# Mutational analysis of a nanobody against an 8-oxo-dGTP diphosphatase

The target is the 8-oxo-dGTP diphosphatase of Acidobacteriaceae: MAKTHAPGPALRFVAAALIVRDKEVLIGQRRADQAMASLWEFPGGKIEPGESAQEALARELTEELGIQAEVGPAVTRIRHHYRHGGAVDLQFFAVRAFAGEINNQIYQQVRWVRLEDLPGYDFLAADRGLIRDLAAGKYL

The starting nanobody, and first lead, is: EVQLVESGGGQVETGGSLRLSCQASGSISSLSFMAWFRQRPGKEREFVATIRKNNGKTTYGSSVKGRFTISRDNAKSTVYLQMNSLKPEDTAVYYCYALGSTSMSWGQGTQVTVSS

Predicted starting complex, target first:
């Protein structure tokens, strides 16, 4: 699955996961041949009609990483507006348990990263505030 | 609640083919997707394939892509896994999985054994 922040007149709804293990979180590097190439993000994707955010996230994590995640309540929610127009509504969920092994289907690479080290990665603009908050110990 | 029953497992030689079936029953109208997973000896369950209910989009694990095909028969509430070009490393218990708005469900599993 690839997340797209392509311009458009409408708001896009996205669910994303803060997958936590041993004070680290899983991040993924976008492929070089897609929009926002090689920037880092949290796994997730578009909420489709008829899905809750949690359903969409569970589905995306299976499709992208091959895992069955326990998805709880939202940790935070961010709305980001792009310079060129368009907007994204991002709901972030803590995922503290999952079954299966990570089997990366979509990213250049995935990494487990300590929360304090997140600011060293070039994240999507929409995630910048969250990165600062996570590194300061909020939410998790 | 959704109940899932797998069938079609068995023993087959390397290079052979096998077709698994998973019949769903119960509150199936609310399902988001169905999937196949497998558990190889000594390993955690791992992703094999998914199929979305509403548009039929499929996704495959890298180790099976090109060899396995997931499909669905809506009239029978059944999902299939066609497994071709089987290898000894495909030996595993194969599980059907369904996710819906109210629950997630696993089947009991069906054994596939690929001999050399």
């Amino acid at each position: 699955m690839a997340k797209t922040h392509a311009p458009g007149p409408a708001l896009r709804f996205v669910a994303a996961a803060l997958i936590v293990r041993d004070k680290e979180v899983l991040i993924g590097q976008r492929r070089a041949d897609q929009a926002m190439a090689s920037l880092w993000e949290f796994p997730g994707g578009k909420i489709e009609p008829g899905e809750s955010a949690q359903e969409a996230l569970a589905r995306e994590l299976t499709e992208e990483l091959g895992i069955q995640a326990e998805v709880g309540p939202a940790v935070t929610r961010i709305r980001h507006h792009y310079r060129h127009g368009g907007a994204v509504d991002l709901q972030f969920f803590a995922v503290r348990a999952f079954a299966g092994e990570i089997n990366n289907q979509i990213y250049q690479q995935v990494r487990w990263v300590r929360l304090e080290d997140l600011p060293g990665y070039d994240f999507l603009a929409a995630d910048r505030g969250l990165i600062r908050d996570l590194a300061a110990g909020k939410y998790l | 609640e959704v109940q899932l029953v797998e069938s079609g497992g068995g023993q087959v030689e390397t290079g052979g083919s096998l077709r698994l079936s998973c019949q769903a029953s119960g509150s199936i109208s609310s399902l988001s997707f169905m999937a196949w997973f497998r558990q190889r000896p000594g390993k955690e369950r791992e992703f094999v394939a998914t199929i979305r209910k509403n548009n039929g989009k499929t996704t495959y694990g890298s180790s099976v892509k090109g060899r396995f095909t997931i499909s669905r028969d809506n009239a029978k509430s059944t999902v299939y896994l066609q497994m071709n070009s089987l290898k000894p490393e495909d030996t595993a218990v194969y599980y059907c999985y369904a996710l819906g708005s109210t629950s997630m469900s696993w089947g009991q599993g069906t054994q596939v054994t690929v001999s050399s």

Residues are numbered sequentially along each chain, without an antibody scheme. The site centres on a target helix bearing Glu55, Ala58, Arg59, Thr62 and Glu63, flanked by acidic loops and by a strand bearing Gln68. The nanobody meets it with all three CDRs and several framework residues. Every structure and outcome described here is computed rather than measured.

## Tryptophan in place of Tyr97, phenylalanine in place of Ser101

In CDR3, Tyr97 rests against target Gln68, and Ser101 makes a backbone hydrogen bond with target Glu55. In short, this pair likely worsens binding. The variant cannot be placed reliably, and neither enlarged side chain can be singled out.

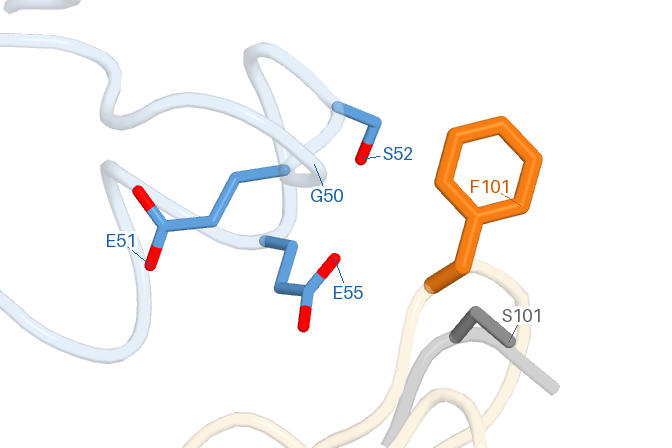
Phenylalanine (orange) in place of Ser101 (gray), with target residues including Glu51 and Glu55 (blue). Each close-up shows one of several predicted models, with close polar atoms joined by dashes; the text counts only contacts that most of the models share.

## Histidine in place of Thr50

Thr50, in CDR2, grazes target Thr62 and Glu63. What histidine does, essentially, is reduce predicted binding sharply. No dependable arrangement emerges, perhaps because a ring fits poorly so near the helix.

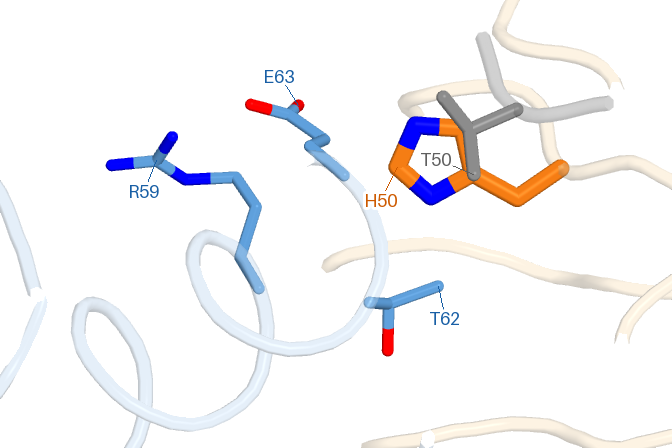
Histidine in place of Thr50, with target Arg59, Thr62 and Glu63.

## Methionine in place of Leu99

Leu99, in CDR3, lies against target Ala58. Following this mutation, the nanobody is predicted to bind more strongly, and the variant becomes the current lead. Methionine only brushes Ala58, so the contacts do not explain the gain.

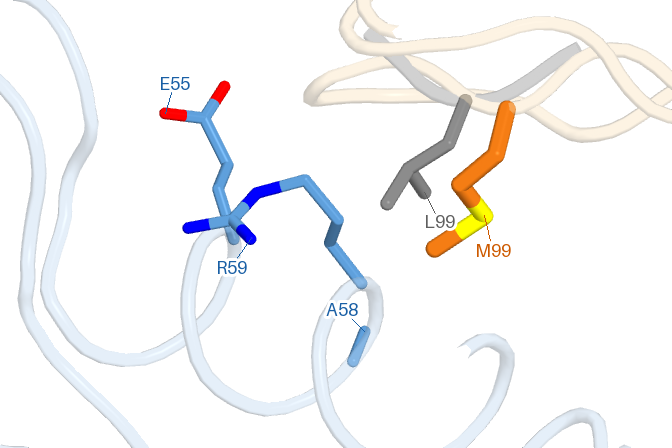
Methionine in place of Leu99, with target Glu55, Ala58 and Arg59.

## Serine in place of Phe33, isoleucine in place of Met99, proline in place of Ser103

Phe33, in CDR1, covers target Arg59 and Thr62; in CDR3, Met99 brushes target Ala58 and Ser103 has no stable contact. Swapping in all three is expected to give a stronger binder, and they are carried forward.

The nanobody shifts on the target. Ser33 retains target Arg59, Ile99 spans target Ala58, Arg59 and Thr62, and Pro103 remains unengaged. Binder Phe37 and Met104 gain target Gly66 and Glu70, respectively. A smaller residue at position 33 may let branched isoleucine settle against the helix, although the individual contributions are unresolved.

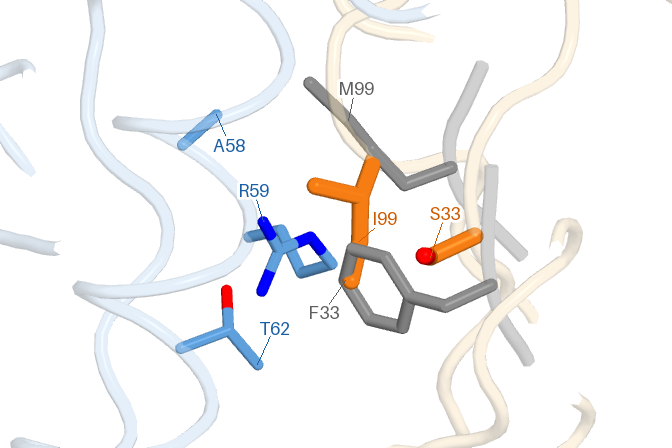
Isoleucine in place of Met99 and serine in place of Phe33, with target Ala58, Arg59 and Thr62.

## Serine in place of Asn54

Asn54, in CDR2, skims target loop residues Glu48 and Pro49. The mutation is roughly neutral with respect to predicted affinity and is not retained. Serine hydrogen-bonds to Glu48, but binder Glu44 and Thr59 lose target Glu101 and Glu63, respectively, possibly cancelling the benefit.

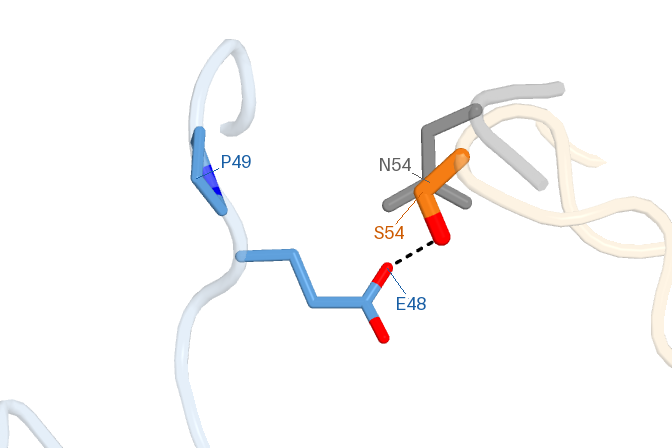
Serine in place of Asn54, with target Glu48 and Pro49.

## Alanine in place of Tyr97

Binder Tyr97 still rests against target Gln68. Carrying alanine, the modelled complex appears more stable than the current lead, which this variant replaces.

Alanine scarcely reaches Gln68, but framework Arg45 gains a backbone-to-backbone hydrogen bond with target Glu101. Binder Glu44 loses its contact with that residue, and binder Phe37 leaves target Thr62. Removing the ring plausibly lets the framework approach the target loop more favorably.

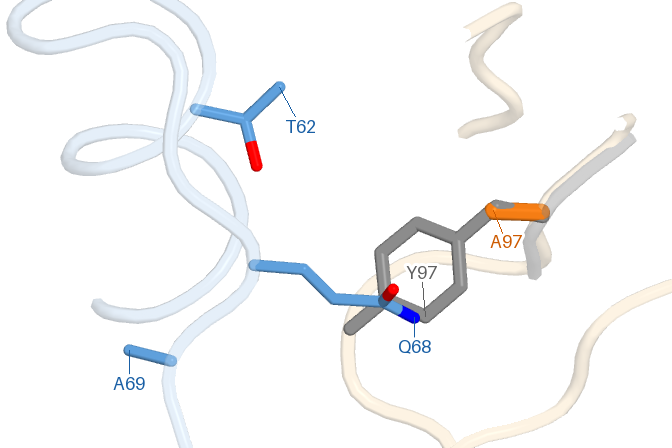
Alanine in place of Tyr97, with target Thr62, Gln68 and Ala69.

## Lysine in place of Arg52, histidine in place of Asn54, glutamine in place of Ser105

Arg52, in CDR2, forms a salt bridge with target Glu63 and lies against target Arg59 despite their like charges. Binder Asn54 and Ser105 graze target Pro49 and Gln68, respectively. In short, binding is likely much worse, and the variant's position is uncertain. Lysine preserves the charge but lacks arginine's flat, multiply hydrogen-bonding head, which may matter, though the other mutations could contribute.

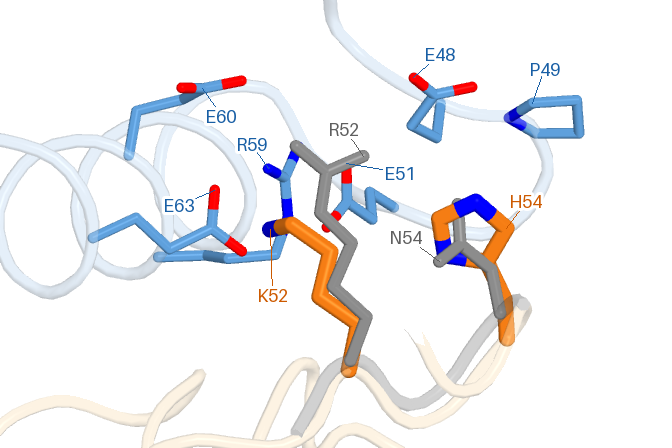
Lysine in place of Arg52 and histidine in place of Asn54, overlaid on the lead's pose, with target Pro49, Arg59 and Glu63.

## Arginine in place of Gly100

Gly100, in CDR3, lightly contacts target Glu55 and Ala58. The basic effect of arginine is to reduce predicted binding greatly. It only skims target Ala58 and Ala69, forming no salt bridge. Binder Ser101 gains target Gln54, while binder Thr59 loses target Glu63. The loop may need glycine's small size or backbone freedom.

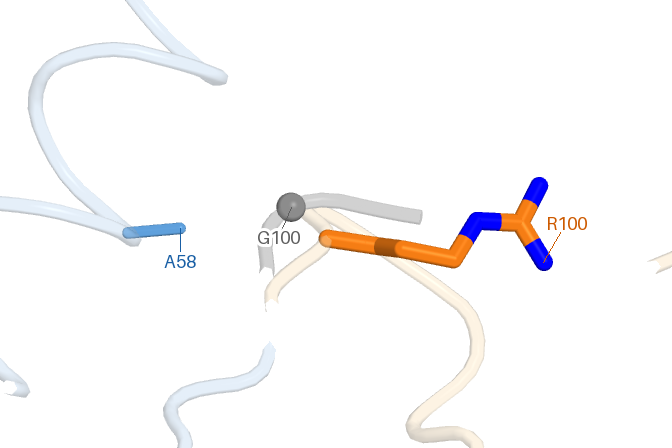
Arginine in place of Gly100, with target Ala58.

## Tyrosine in place of Thr50, histidine in place of Lys53

In CDR2, Thr50 now sits against target Thr62, and Lys53 forms a salt bridge with target Glu55. Following these mutations, the nanobody is predicted to bind far more weakly. Tyrosine reaches target Thr62 and Glu63, but histidine has no lasting contact. The lost salt bridge, another ring at position 50, or both could be responsible.

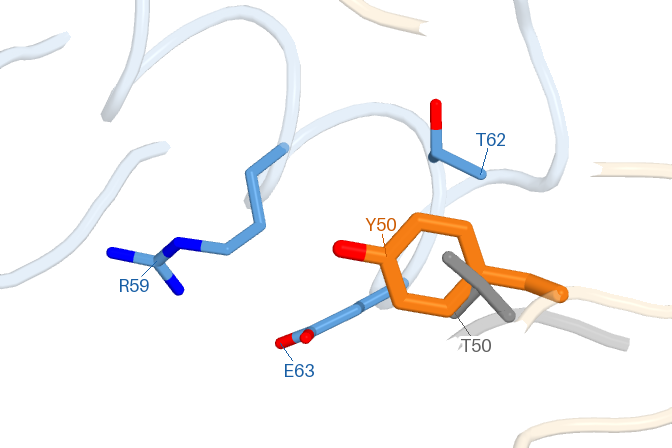
Tyrosine in place of Thr50, with target Arg59, Thr62 and Glu63.

## Valine in place of Asn54

Binder Asn54 makes only glancing contact with target Pro49. Swapping in valine is expected to leave an about equally good binder, so the current lead stands. Valine has no consistent partner, suggesting that the original contact contributes little.

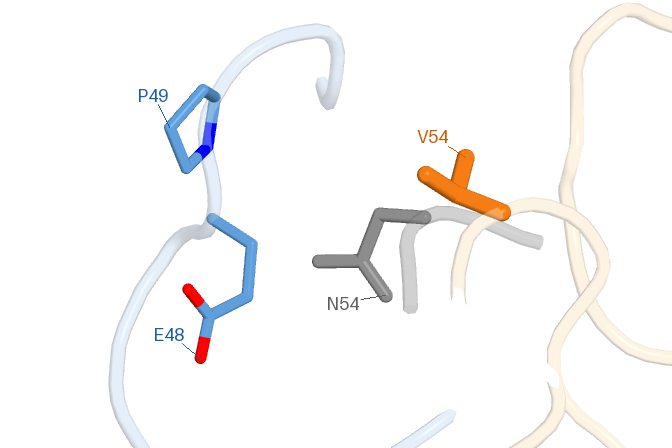
Valine in place of Asn54, with target Glu48 and Pro49.

## Glycine in place of Arg52

Binder Arg52 pairs with target Glu63 and lies along target Arg59. The glycine mutation greatly reduces predicted affinity. Both contacts disappear, as does that between binder Thr59 and Glu63. Because this change is made alone, it supports an anchoring role for the arginine that outweighs any repulsion from Arg59.

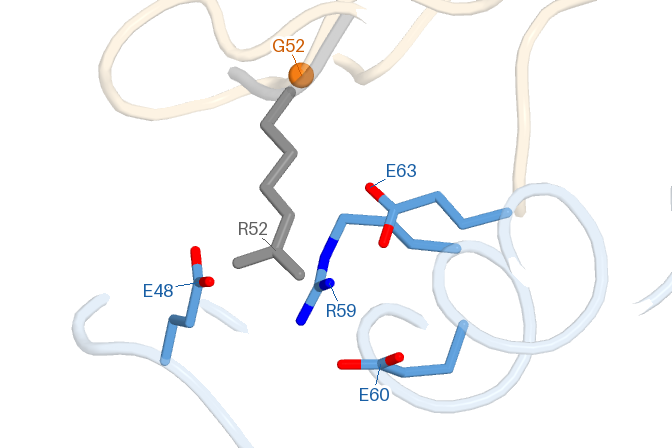
Glycine in place of Arg52, with target Glu48, Arg59, Glu60 and Glu63.

## Leucine in place of Arg52, glutamine in place of Asn54, asparagine in place of Gly100

Binder Arg52 engages target Arg59 and Glu63, while Asn54 grazes target Pro49 and Gly100 grazes target Glu55 and Ala58. Carrying these mutations, the modelled complex appears far less stable than the current lead. No clear binding mode emerges, consistent with the earlier sensitivity of positions 52 and 100.

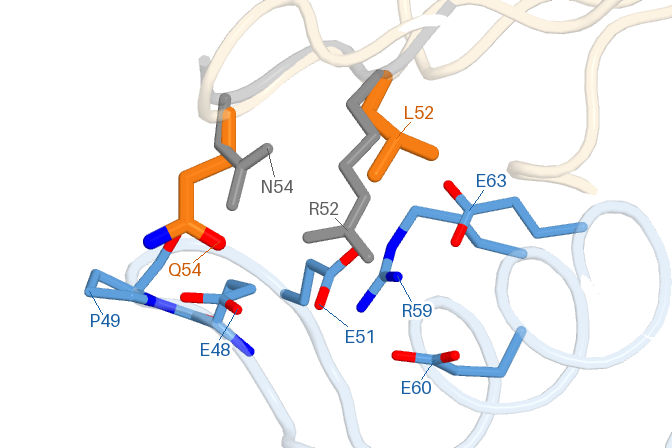
Leucine in place of Arg52 and glutamine in place of Asn54, overlaid on the lead's pose, with target Pro49, Arg59 and Glu63.

## Methionine in place of Ser33

Binder Ser33 now just reaches target Arg59. In brief, methionine likely worsens binding. It lies across target Arg59, Thr62 and Glu63, but binder Thr50 and Thr59 lose their respective contacts with the latter two. The longer side chain seems to displace its neighbours from the helix.

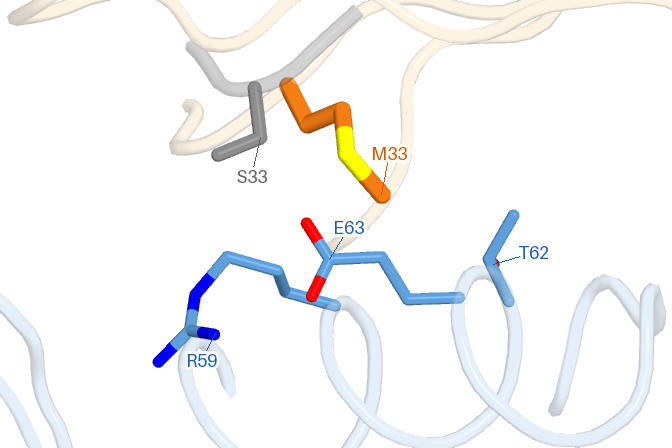
Methionine in place of Ser33, with target Arg59, Thr62 and Glu63.

## Serine in place of Asn54, aspartate in place of Thr59

In CDR2, Asn54 skims target Pro49 and Thr59 rests on target Glu63. What this pair does is reduce predicted binding severely, leaving no trustworthy model of the complex. Since the serine is neutral in an earlier lead, the likelier cause is repulsion between aspartate and Glu63.

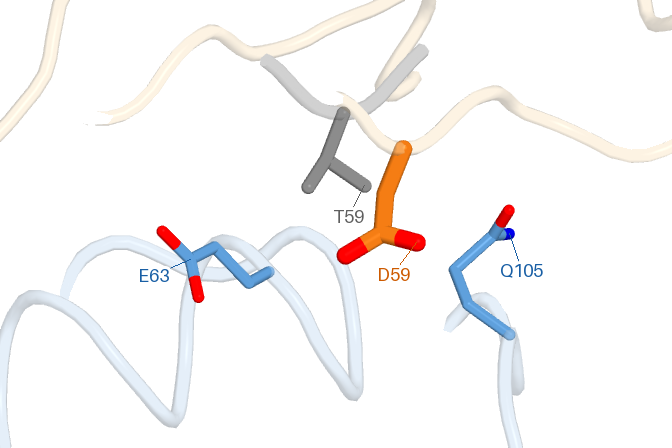
Aspartate in place of Thr59, with target Glu63 and Gln105.

## Phenylalanine in place of Thr59

Here binder Thr59, against target Glu63, changes alone. Following the mutation, the nanobody is predicted to bind about as strongly as before, and the current lead is kept. Phenylalanine maintains the contact, and framework Phe47 gains target Gln105. The position apparently accommodates uncharged bulk without benefiting from it.

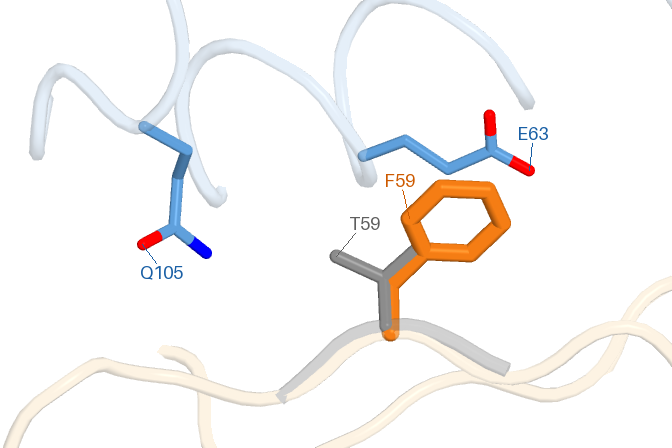
Phenylalanine in place of Thr59, with target Glu63 and Gln105.

## Threonine in place of Ile28, isoleucine in place of Thr50

Ile28, in CDR1, has no persistent contact, whereas binder Thr50 meets target Thr62. Swapping in both is expected to make a stronger binder, and the variant becomes the current lead.

Ile50 covers target Thr62 and Glu63, binder Ile99 relinquishes Thr62, and Thr28 stays unengaged. Isoleucine keeps threonine's branched shape while adding nonpolar surface, a plausible source of the gain, although it is not tested alone.

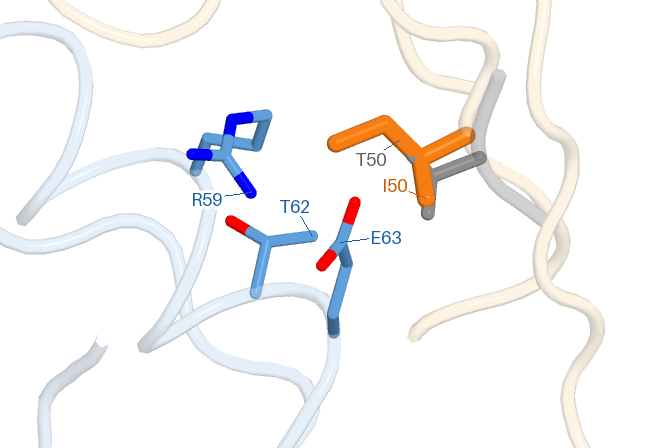
Isoleucine in place of Thr50, with target Arg59, Thr62 and Glu63.

## Alanine in place of Ser30

Ser30, in CDR1, has no regular partner on the target. The mutation is about neutral with respect to computed affinity and is not adopted. Alanine likewise finds no partner, as expected outside the interface.

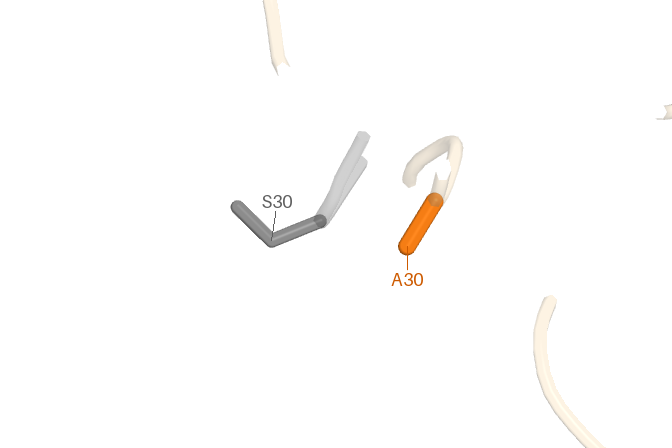
Alanine in place of Ser30, with no target residue near enough to draw.

## The resulting design and the target's preferences

The best design overall is: EVQLVESGGGQVETGGSLRLSCQASGSTSSLSSMAWFRQRPGKEREFVAIIRKNNGKTTYGSSVKGRFTISRDNAKSTVYLQMNSLKPEDTAVYYCAAIGSTPMSWGQGTQVTVSS

It carries threonine in place of Ile28, serine in place of Phe33, isoleucine in place of both Thr50 and Leu99, alanine in place of Tyr97 and proline in place of Ser103. Its interface is confidently modelled, and its predicted binding far exceeds that of the starting nanobody.

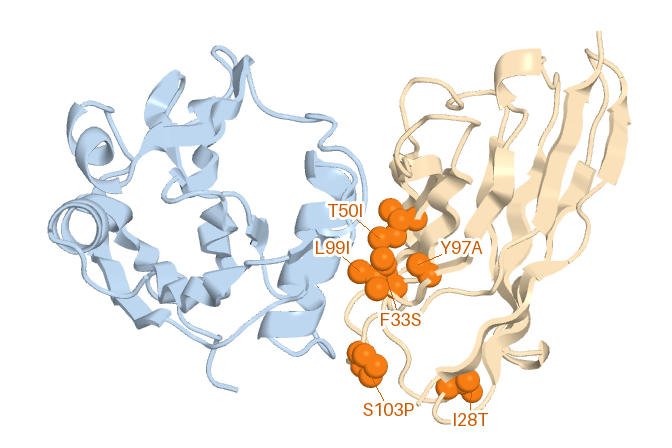
The final complex, with the target pale blue, the binder pale orange and the mutated side chains as orange spheres.

The predictions favor a positively charged CDR2 facing the target's glutamates. In the final model, binder Arg52 forms salt bridges with target Glu48, Glu60 and Glu63, and binder Lys53 pairs with target Glu55. Against the helix, the favored combination is isoleucine at binder positions 50 and 99, with small residues at 33 and 100.

The framework completes the interface. Its aromatic Phe37, Phe47 and Trp106 cover the surface around target Gly66 and Gln68, and a small residue at binder position 97 accompanies the backbone bond from Arg45 to target Glu101. Binder positions 30 and 54 tolerate the single mutations examined, and 59 accepts threonine or phenylalanine.

The predictions argue against replacing binder Arg52 or placing long side chains at 33 or 100. They also disfavor histidine at 50 and, less certainly because the evidence comes from paired mutations, tyrosine there, loss of Lys53 and negative charge at 59.